Designing a nanobody against a YCII-related domain-containing protein

Target, a YCII-related domain-containing protein: MFVLELSYTAPLEAVDALLPDHVAWLDGLYEQGVFLASGRKEPREGGVILAVAGDRARIEEITAGDPFVRAGVCAYRVTEFVATKTAPGLERYRETLG

Starting nanobody, numbered sequentially along the chain: EVQLVESGGGLVQPGGSLRLSCAASGRTSNTIYDGWFRQAPGQEREFVALIISKDGKTDYSDSAKGRFTISRDNAKNTVYLQMNSLKPEDTGVYFCAAVVRNKPVELYWGQGTQVTVSS

Folding the sequences together gives this model.
């Protein structure tokens, strides 16, 4: 699994102007089953996305396609982890150490 | 497909004024916003001002507030930066930028214009 942390690098006015484009990009990745959950940071300095499909190279390619990245208004930090434990009902996302 | 050309830079004394222009050409009809950025030698490019195409709202860096004004002339497809009360720390290369919704969203830069504030 991957944690995709995005941090805003531009004023919120620029981020807000691109928000519909970013949401459309998110919706596409949810439809493909790549993203499981996402949300805005508190305080409002960026967001976090949980990705459940792909490898590191694919995830980095996906983030480069984010309208926020293409417009220069955010930067991503990608963390990979092995999800050896999950909540009840989410066992299909459980991973094993190799 | 979008070209941006800055003009109006030069040498000015502290407390002086300059007006920068950014002429846009090409496929600009879906512009989301225009902005001005600046870069001093050995530093990263920093935000100065932006103007949102949809509603004309503006935002400024803390260093620009109260001294600089961004504006747009839609008939000339040109964005301006009026710079007043210039200080030596305003010295740098000033770039205009445009973010355009061209599927995908794209960021375009001008070549830059030098502003030097020195006595």
């Amino acid at each position: 699994m991957f944690v995709l942390e995005l941090s805003y690098t531009a004023p919120l006015e620029a981020v807000d102007a691109l928000l519909p484009d970013h949401v459309a990009w998110l919706d596409g990745l949810y439809e493909q089953g790549v993203f499981l959950a996402s949300g805005r940071k508190e305080p409002r300095e960026g967001g976090v996305i949980l990705a459940v499909a792909g490898d590191r190279a694919r995830i980095e390619e996906i983030t480069a396609g984010d309208p926020f990245v293409r417009a220069g208004v955010c930067a991503y930090r990608v963390t990979e982890f092995v999800a050896t434990k999950t909540a009840p009902g989410l066992e299909r996302y459980r991973e094993t150490l190799g | 497909e979008v070209q941006l050309v800055e003009s109006g830079g030069g040498l000015v004394q502290p407390g002086g004024s300059l007006r920068l222009s950014c002429a846009a050409s090409g496929r600009t009809s879906n512009t989301i916003y225009d902005g001005w950025f600046r870069q001093a030698p050995g530093q990263e490019r920093e935000f100065v001002a932006l103007i949102i195409s949809k509603d004309g709202k503006t935002d400024y860096s803390d260093s620009a507030k109260g001294r600089f004004t961004i504006s747009r002339d839609n008939a000339k497809n040109t964005v301006y930066l009026q710079m007043n009360s210039l200080k030596p720390e305003d010295t740098g290369v000033y770039f205009c930028a445009a973010v355009v919704r061209n599927k995908p969203v794209e960021l375009y830069w001008g070549q830059g214009t030098q502003v030097t504030v020195s006595s």

All structures and binding effects here are computed predictions, and nothing has been measured.

Round 1. Q: With the starting nanobody as the reference, what do the replacements T31I in CDR1 and V105I in CDR3 do? A: The pair underperforms in silico. Position 31 has no stable target contact before or after. Val105 sits against the target's Leu18, Asp21, Pro67 and Ala71, with a backbone hydrogen bond to Arg70. Ile105 loses that bond and the Asp21 contact, suggesting a tight space for an extra carbon.

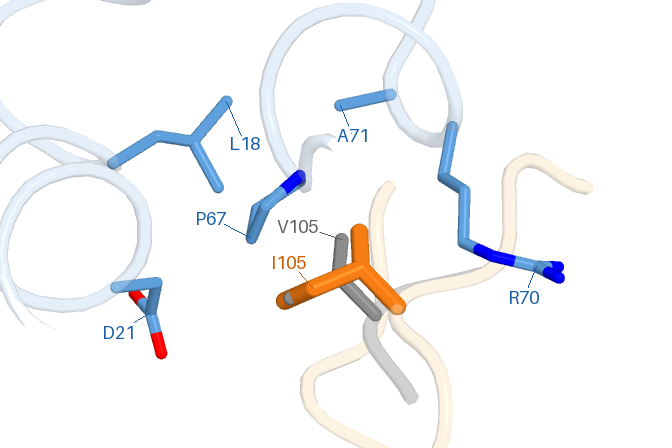
V105I beside Leu18, Asp21, Pro67, Arg70 and Ala71, with the old side chain gray, the new one orange and target residues blue. Dashes in these pictures mark polar contacts in a single prediction; only those that persist from model to model count as bonds in the text.

Round 2. Q: How do S29D in CDR1, I52L in CDR2 and V105A fare together? A: Predicted binding is much weaker, with no reliable bound arrangement. Ser29 has no lasting target contact, whereas Ile52 touches the target's Glu13. Alanine may underfill Val105's site, but the three effects cannot be separated.

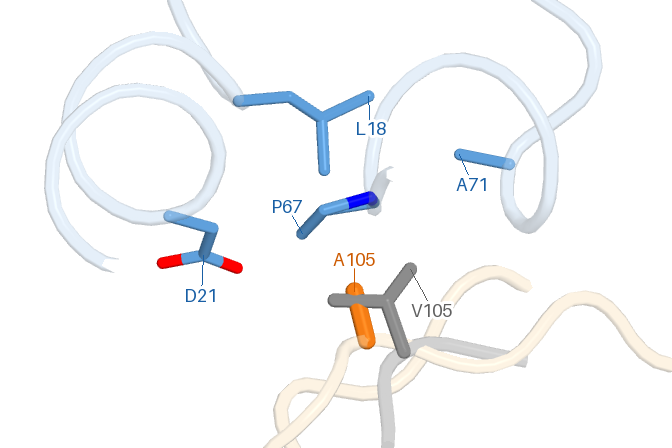
V105A near the target's Leu18, Asp21, Pro67 and Ala71.

Round 3. Q: What follows from L50R in CDR2? A: It is predicted to be very harmful, and the complex becomes uncertain. Leu50 rests on the target's Pro11, whose nonpolar ring probably makes a poor neighbor for a long, charged side chain.

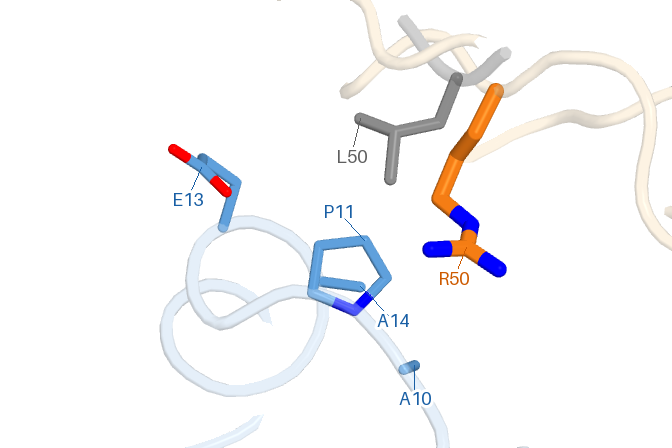
L50R near the target's Ala10, Pro11, Glu13 and Ala14.

Round 4. Q: What about Y33I in CDR1, D59N in CDR2 and L107I in CDR3? A: The trio outperforms in silico and becomes the reference. Tyr33 touches only the target's Ala14, while Ile33 also reaches Ala17 and Leu18 on that helix. Asn59 stays against Pro11 and Glu13, trading aspartate's like-charge clash with Glu13 for a hydrogen bond. Position 107 keeps its Ala71 contact. Wider nonpolar packing and reduced repulsion could both contribute.

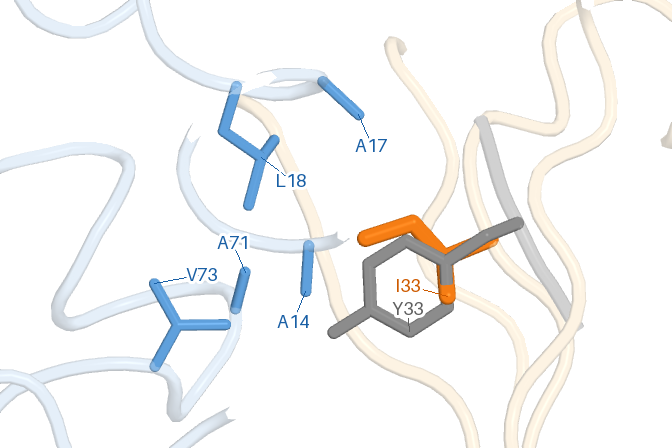
Y33I with the target's Ala14, Ala17, Leu18, Ala71 and Val73.

Round 5. Q: How does CDR3 respond to P104R and E106D? A: Predicted binding is stronger, and both replacements enter the reference. Arg104 lies against the target's Arg70 as proline does, despite bringing like charges together. Asp106 preserves glutamate's salt bridge to Arg70 with a shorter side chain. These contacts do not clearly explain the gain.

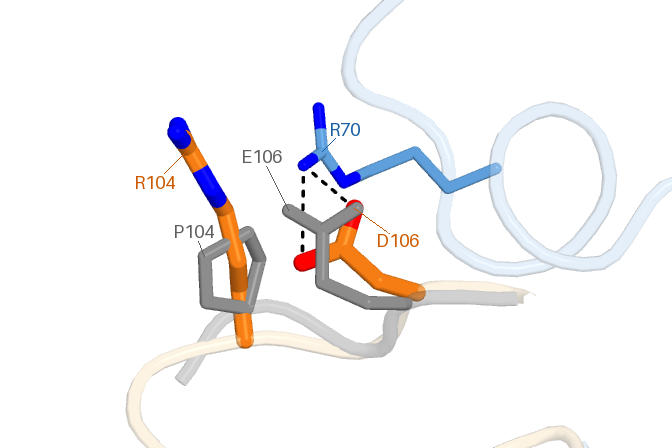
P104R and E106D around the target's Arg70.

Round 6. Q: What happens with I33F, R104D and I107L? A: The set is predicted to be harmless but no improvement, so the reference stands. Phe33 keeps the target's Ala14 and Leu18 and exchanges Ala17 for Val73. Asp104 forms a salt bridge with Arg70. Leu107 still touches Ala71 but lacks the backbone-to-backbone hydrogen bond that Ile107 now makes with Arg70. Gains and losses may cancel.

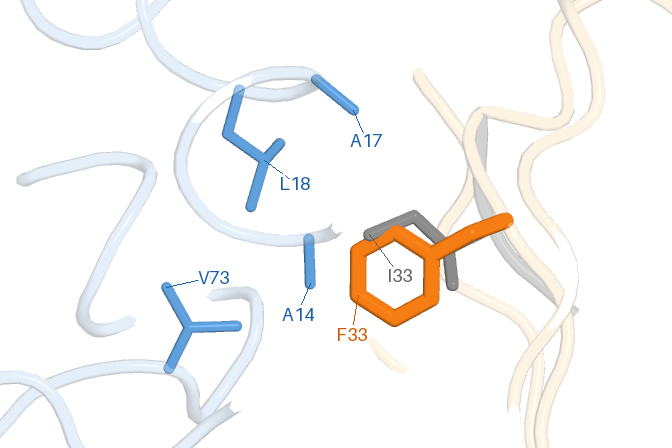
I33F among the target's Ala14, Ala17, Leu18 and Val73.

Round 7. Q: What does I33R do alone? A: It underperforms badly in silico, leaving no dependable model of the complex. Ile33 covers the target's Ala14, Ala17 and Leu18, a nonpolar patch that probably cannot compensate for burying a charge.

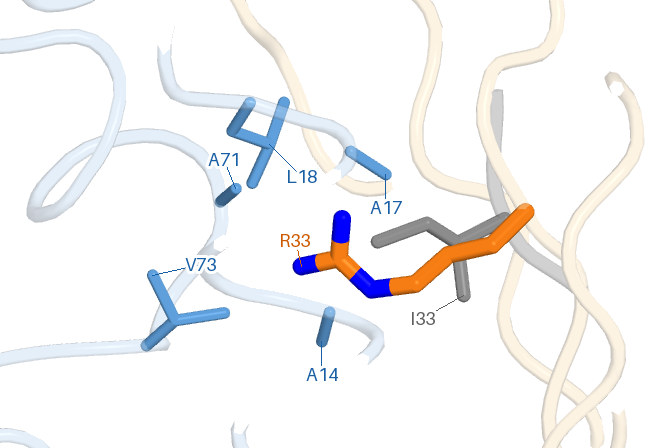
I33R laid onto the reference pose, near the target's Ala14, Ala17 and Leu18.

Round 8. Q: How does N59K compare with the reference? A: Predicted binding is about the same, and Asn59 stays. Lysine still touches the target's Pro11 and Glu13, and turns the hydrogen bond with Glu13 into a salt bridge. The nanobody's Ile52 loses its own Glu13 contact, which may offset any benefit.

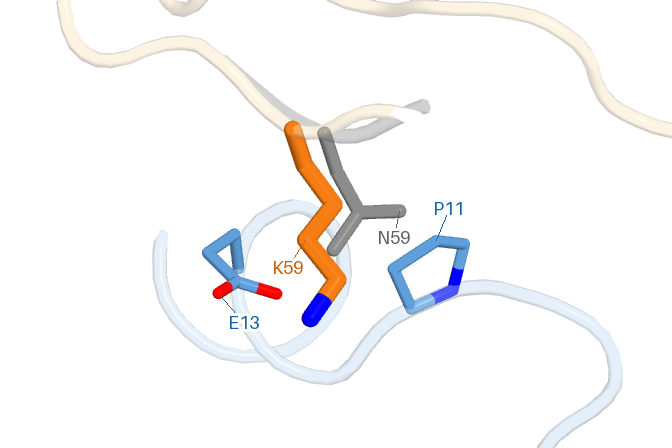
N59K beside the target's Pro11 and Glu13.

Round 9. Q: What comes of R101Y, R104E and D106E, all in CDR3? A: Together they are predicted to be very harmful, and the nanobody has no convincing placement. Tyrosine cannot reproduce Arg101's salt bridge to the target's Asp21. That is a plausible cause, since an acid at 104 and glutamate at 106 each appear in earlier designs that fare adequately, but it is not isolated here.

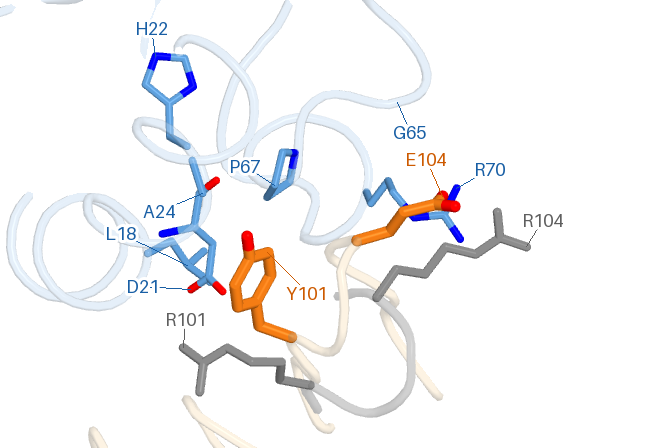
R101Y and R104E laid onto the reference pose, near the target's Asp21, Pro67 and Arg70.

Round 10. Q: What is the effect of V105F? A: Predicted binding is far weaker, with the binding mode unresolved. In the reference, Val105 fits among the target's Leu18, Asp21 and Pro67 while its backbone bonds to Arg70. An aromatic ring is probably too bulky there, consistent with the isoleucine result.

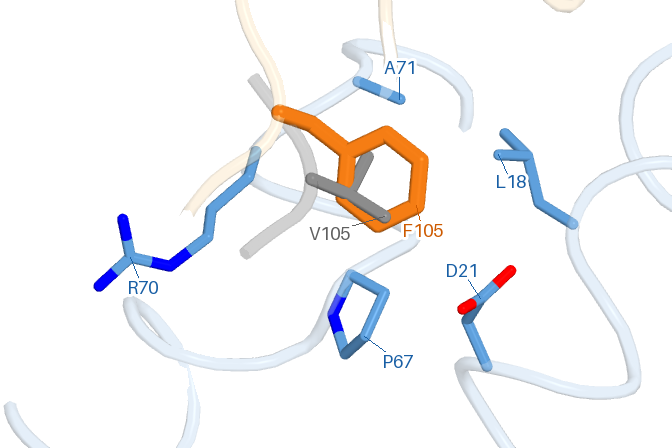
V105F among the target's Leu18, Asp21, Pro67, Arg70 and Ala71.

Round 11. Q: How do I33Y and R104F perform together? A: They underperform by a wide margin in silico. Tyr33 touches the target's Ala14 and Val73 but gives up Ala17 and Leu18, while Phe104 remains against Arg70. The loss may reflect poorer coverage of the helix, since Phe33 in round 6 retains Leu18, though Phe104 could share the blame.

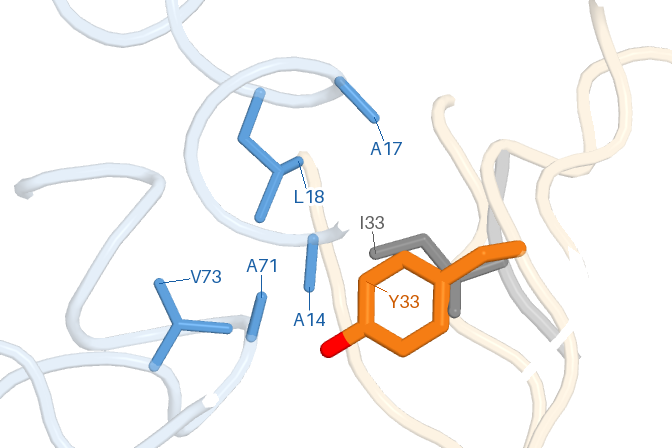
I33Y with the target's Ala14, Ala17, Leu18, Ala71 and Val73.

Round 12. Q: What about D106S with I107Y? A: This pair is predicted to be very harmful, and no trustworthy complex emerges. Serine cannot supply Asp106's salt bridge to the target's Arg70. Tyrosine puts a rigid ring where Ile107 meets Ala71 and bonds to Arg70's backbone. Either could disturb this stretch of CDR3.

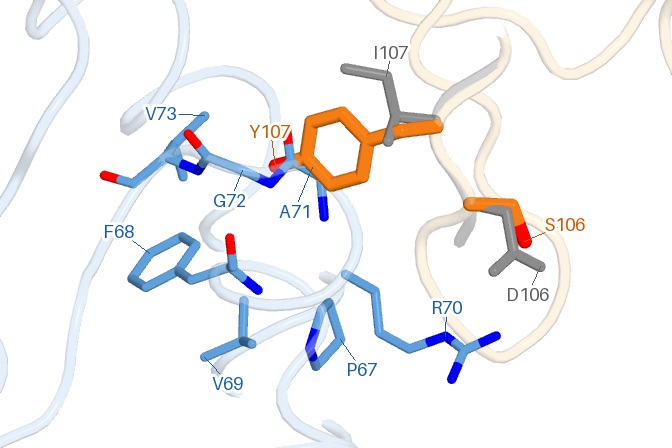
I107Y and D106S laid onto the reference pose, near the target's Arg70, Ala71 and Gly72.

Round 13. Q: What do R104G and I107V change? A: Predicted binding is weaker. Gly104 has no side chain to lay against the target's Arg70, and Val107 keeps Ala71 but loses the backbone bond to Arg70. Both plausibly loosen the hold on that residue, and glycine may also make the loop more flexible.

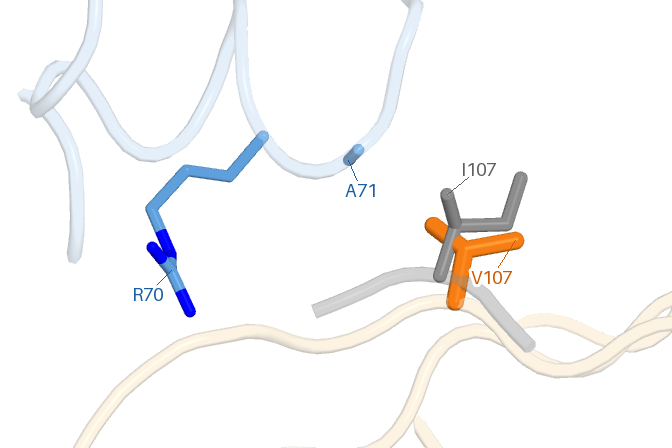
I107V beside the target's Arg70 and Ala71.

Round 14. Q: How does the design fare with I32L in CDR1, plus D106N and I107T? A: It underperforms in silico. Ile32 lies against the target's Ala17 and Leu18, whereas Leu32 only grazes Leu18 and Asp21. Asn106 reduces the Arg70 salt bridge to a hydrogen bond. Thr107 bonds to Arg70's backbone but leaves Ala71. Lost packing and lost charge pairing may both matter.

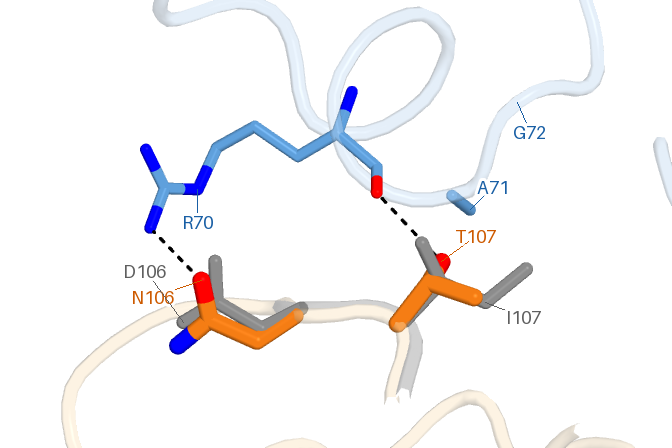
I107T and D106N near the target's Arg70, Ala71 and Gly72.

Round 15. Q: What does R101D do by itself? A: Predicted binding is much weaker, and the docking becomes unreliable. The replacement removes the salt bridge to the target's Asp21 and would set one acid against another. Together with round 9, this suggests that the positive charge at 101 is important.

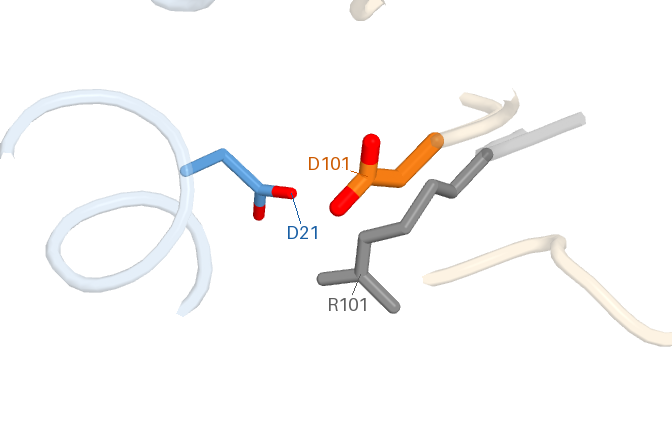
R101D laid onto the reference pose, beside the target's Asp21.

Round 16. Q: What results from I52K? A: It is predicted to be very harmful, with no credible bound position. Ile52 rests on the target's Glu13 and Ala17. Although lysine could in principle pair with glutamate, this site seems to favor compact, nonpolar packing against the helix.

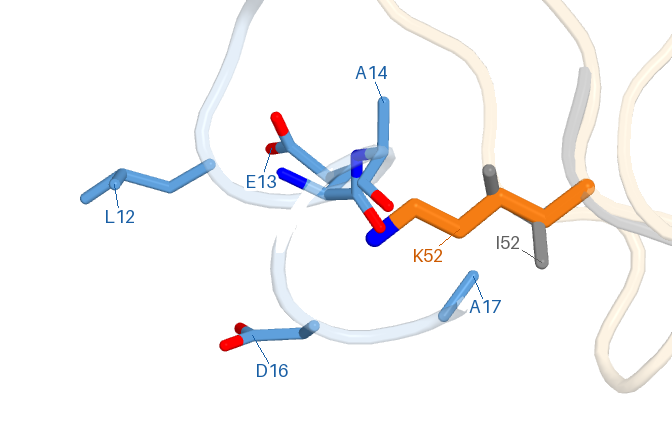
I52K laid onto the reference pose, near the target's Glu13, Asp16 and Ala17.

Round 17. Q: What results from I107R? A: It is predicted to be helpful and joins the reference. Arginine keeps both the backbone-to-backbone hydrogen bond with the target's Arg70 and the contact with Ala71. Its long aliphatic stem may stand in for isoleucine, but the unchanged contacts leave the gain unexplained.

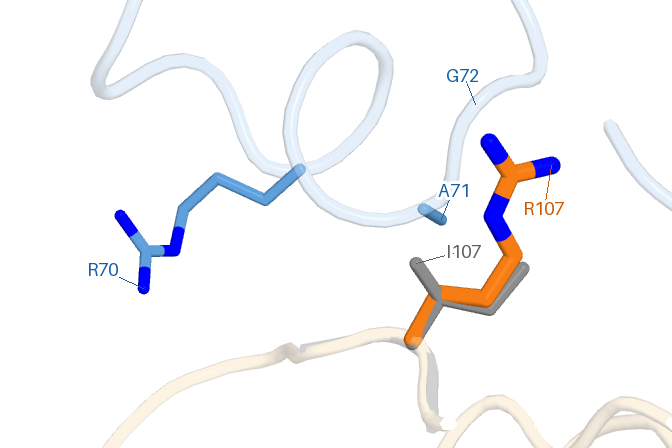
I107R beside the target's Arg70, Ala71 and Gly72.

Round 18. Q: How do I32G and N59T compare with the reference? A: Predicted binding is weaker. Gly32 gives up the target's Ala17 and Leu18, and Thr59 touches Pro11 and Glu13 without the hydrogen bond. The nanobody's Ile52 also loses Glu13. Arg101 gains a hydrogen bond to Ala17's backbone and Val105 regains Ala71, apparently too little to compensate.

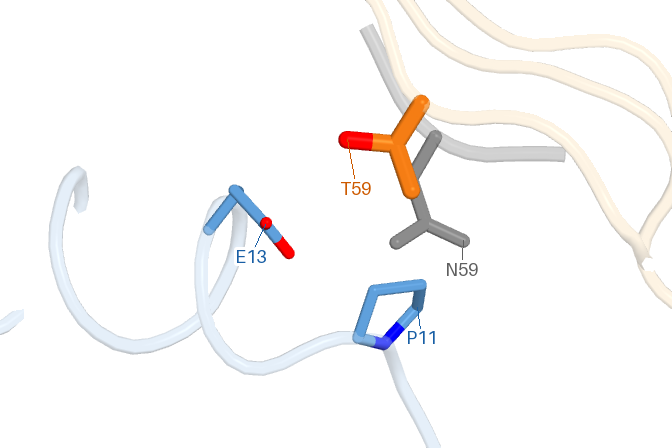
N59T beside the target's Pro11 and Glu13.

The best design is the reference from round 17, which carries Y33I, D59N, P104R, E106D and L107R relative to the start. Its predicted binding is far stronger than the starting nanobody's, and its interface is modelled with confidence.

Final nanobody: EVQLVESGGGLVQPGGSLRLSCAASGRTSNTIIDGWFRQAPGQEREFVALIISKDGKTNYSDSAKGRFTISRDNAKNTVYLQMNSLKPEDTGVYFCAAVVRNKRVDRYWGQGTQVTVSS

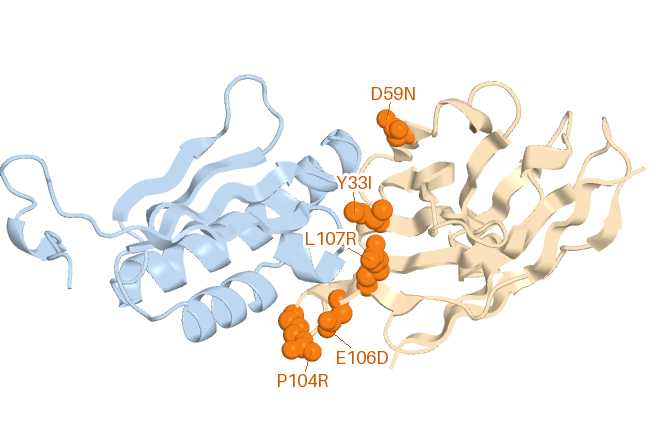
The whole final complex, with the target pale blue, the nanobody pale orange and side chains that differ from the start as orange spheres.

For this target, the predictions favor nonpolar packing flanked by well-placed polar partners. On the nanobody, isoleucines at 32, 33 and 52 cover the target helix running from Glu13 to Leu18. Phe47 and Leu50 meet the target's Pro11, and Val99 meets Ala71. Position 105 appears to need a side chain of valine's size.

The favored polar partners are Arg101 for the target's Asp21, asparagine or lysine at 59 for Glu13, and Asp106 for Arg70. Backbone hydrogen bonds from 105 and 107 also hold Arg70. Arginine does best of the residues tried at 107, while its advantage at 104 is never isolated.

The predictions argue against a positive charge at 33, 50 or 52, an acid at 101 and an aromatic ring at 105. Less certainly, because these come with other replacements, they also disfavor glycine at 32 or 104 and removing the charge at 106.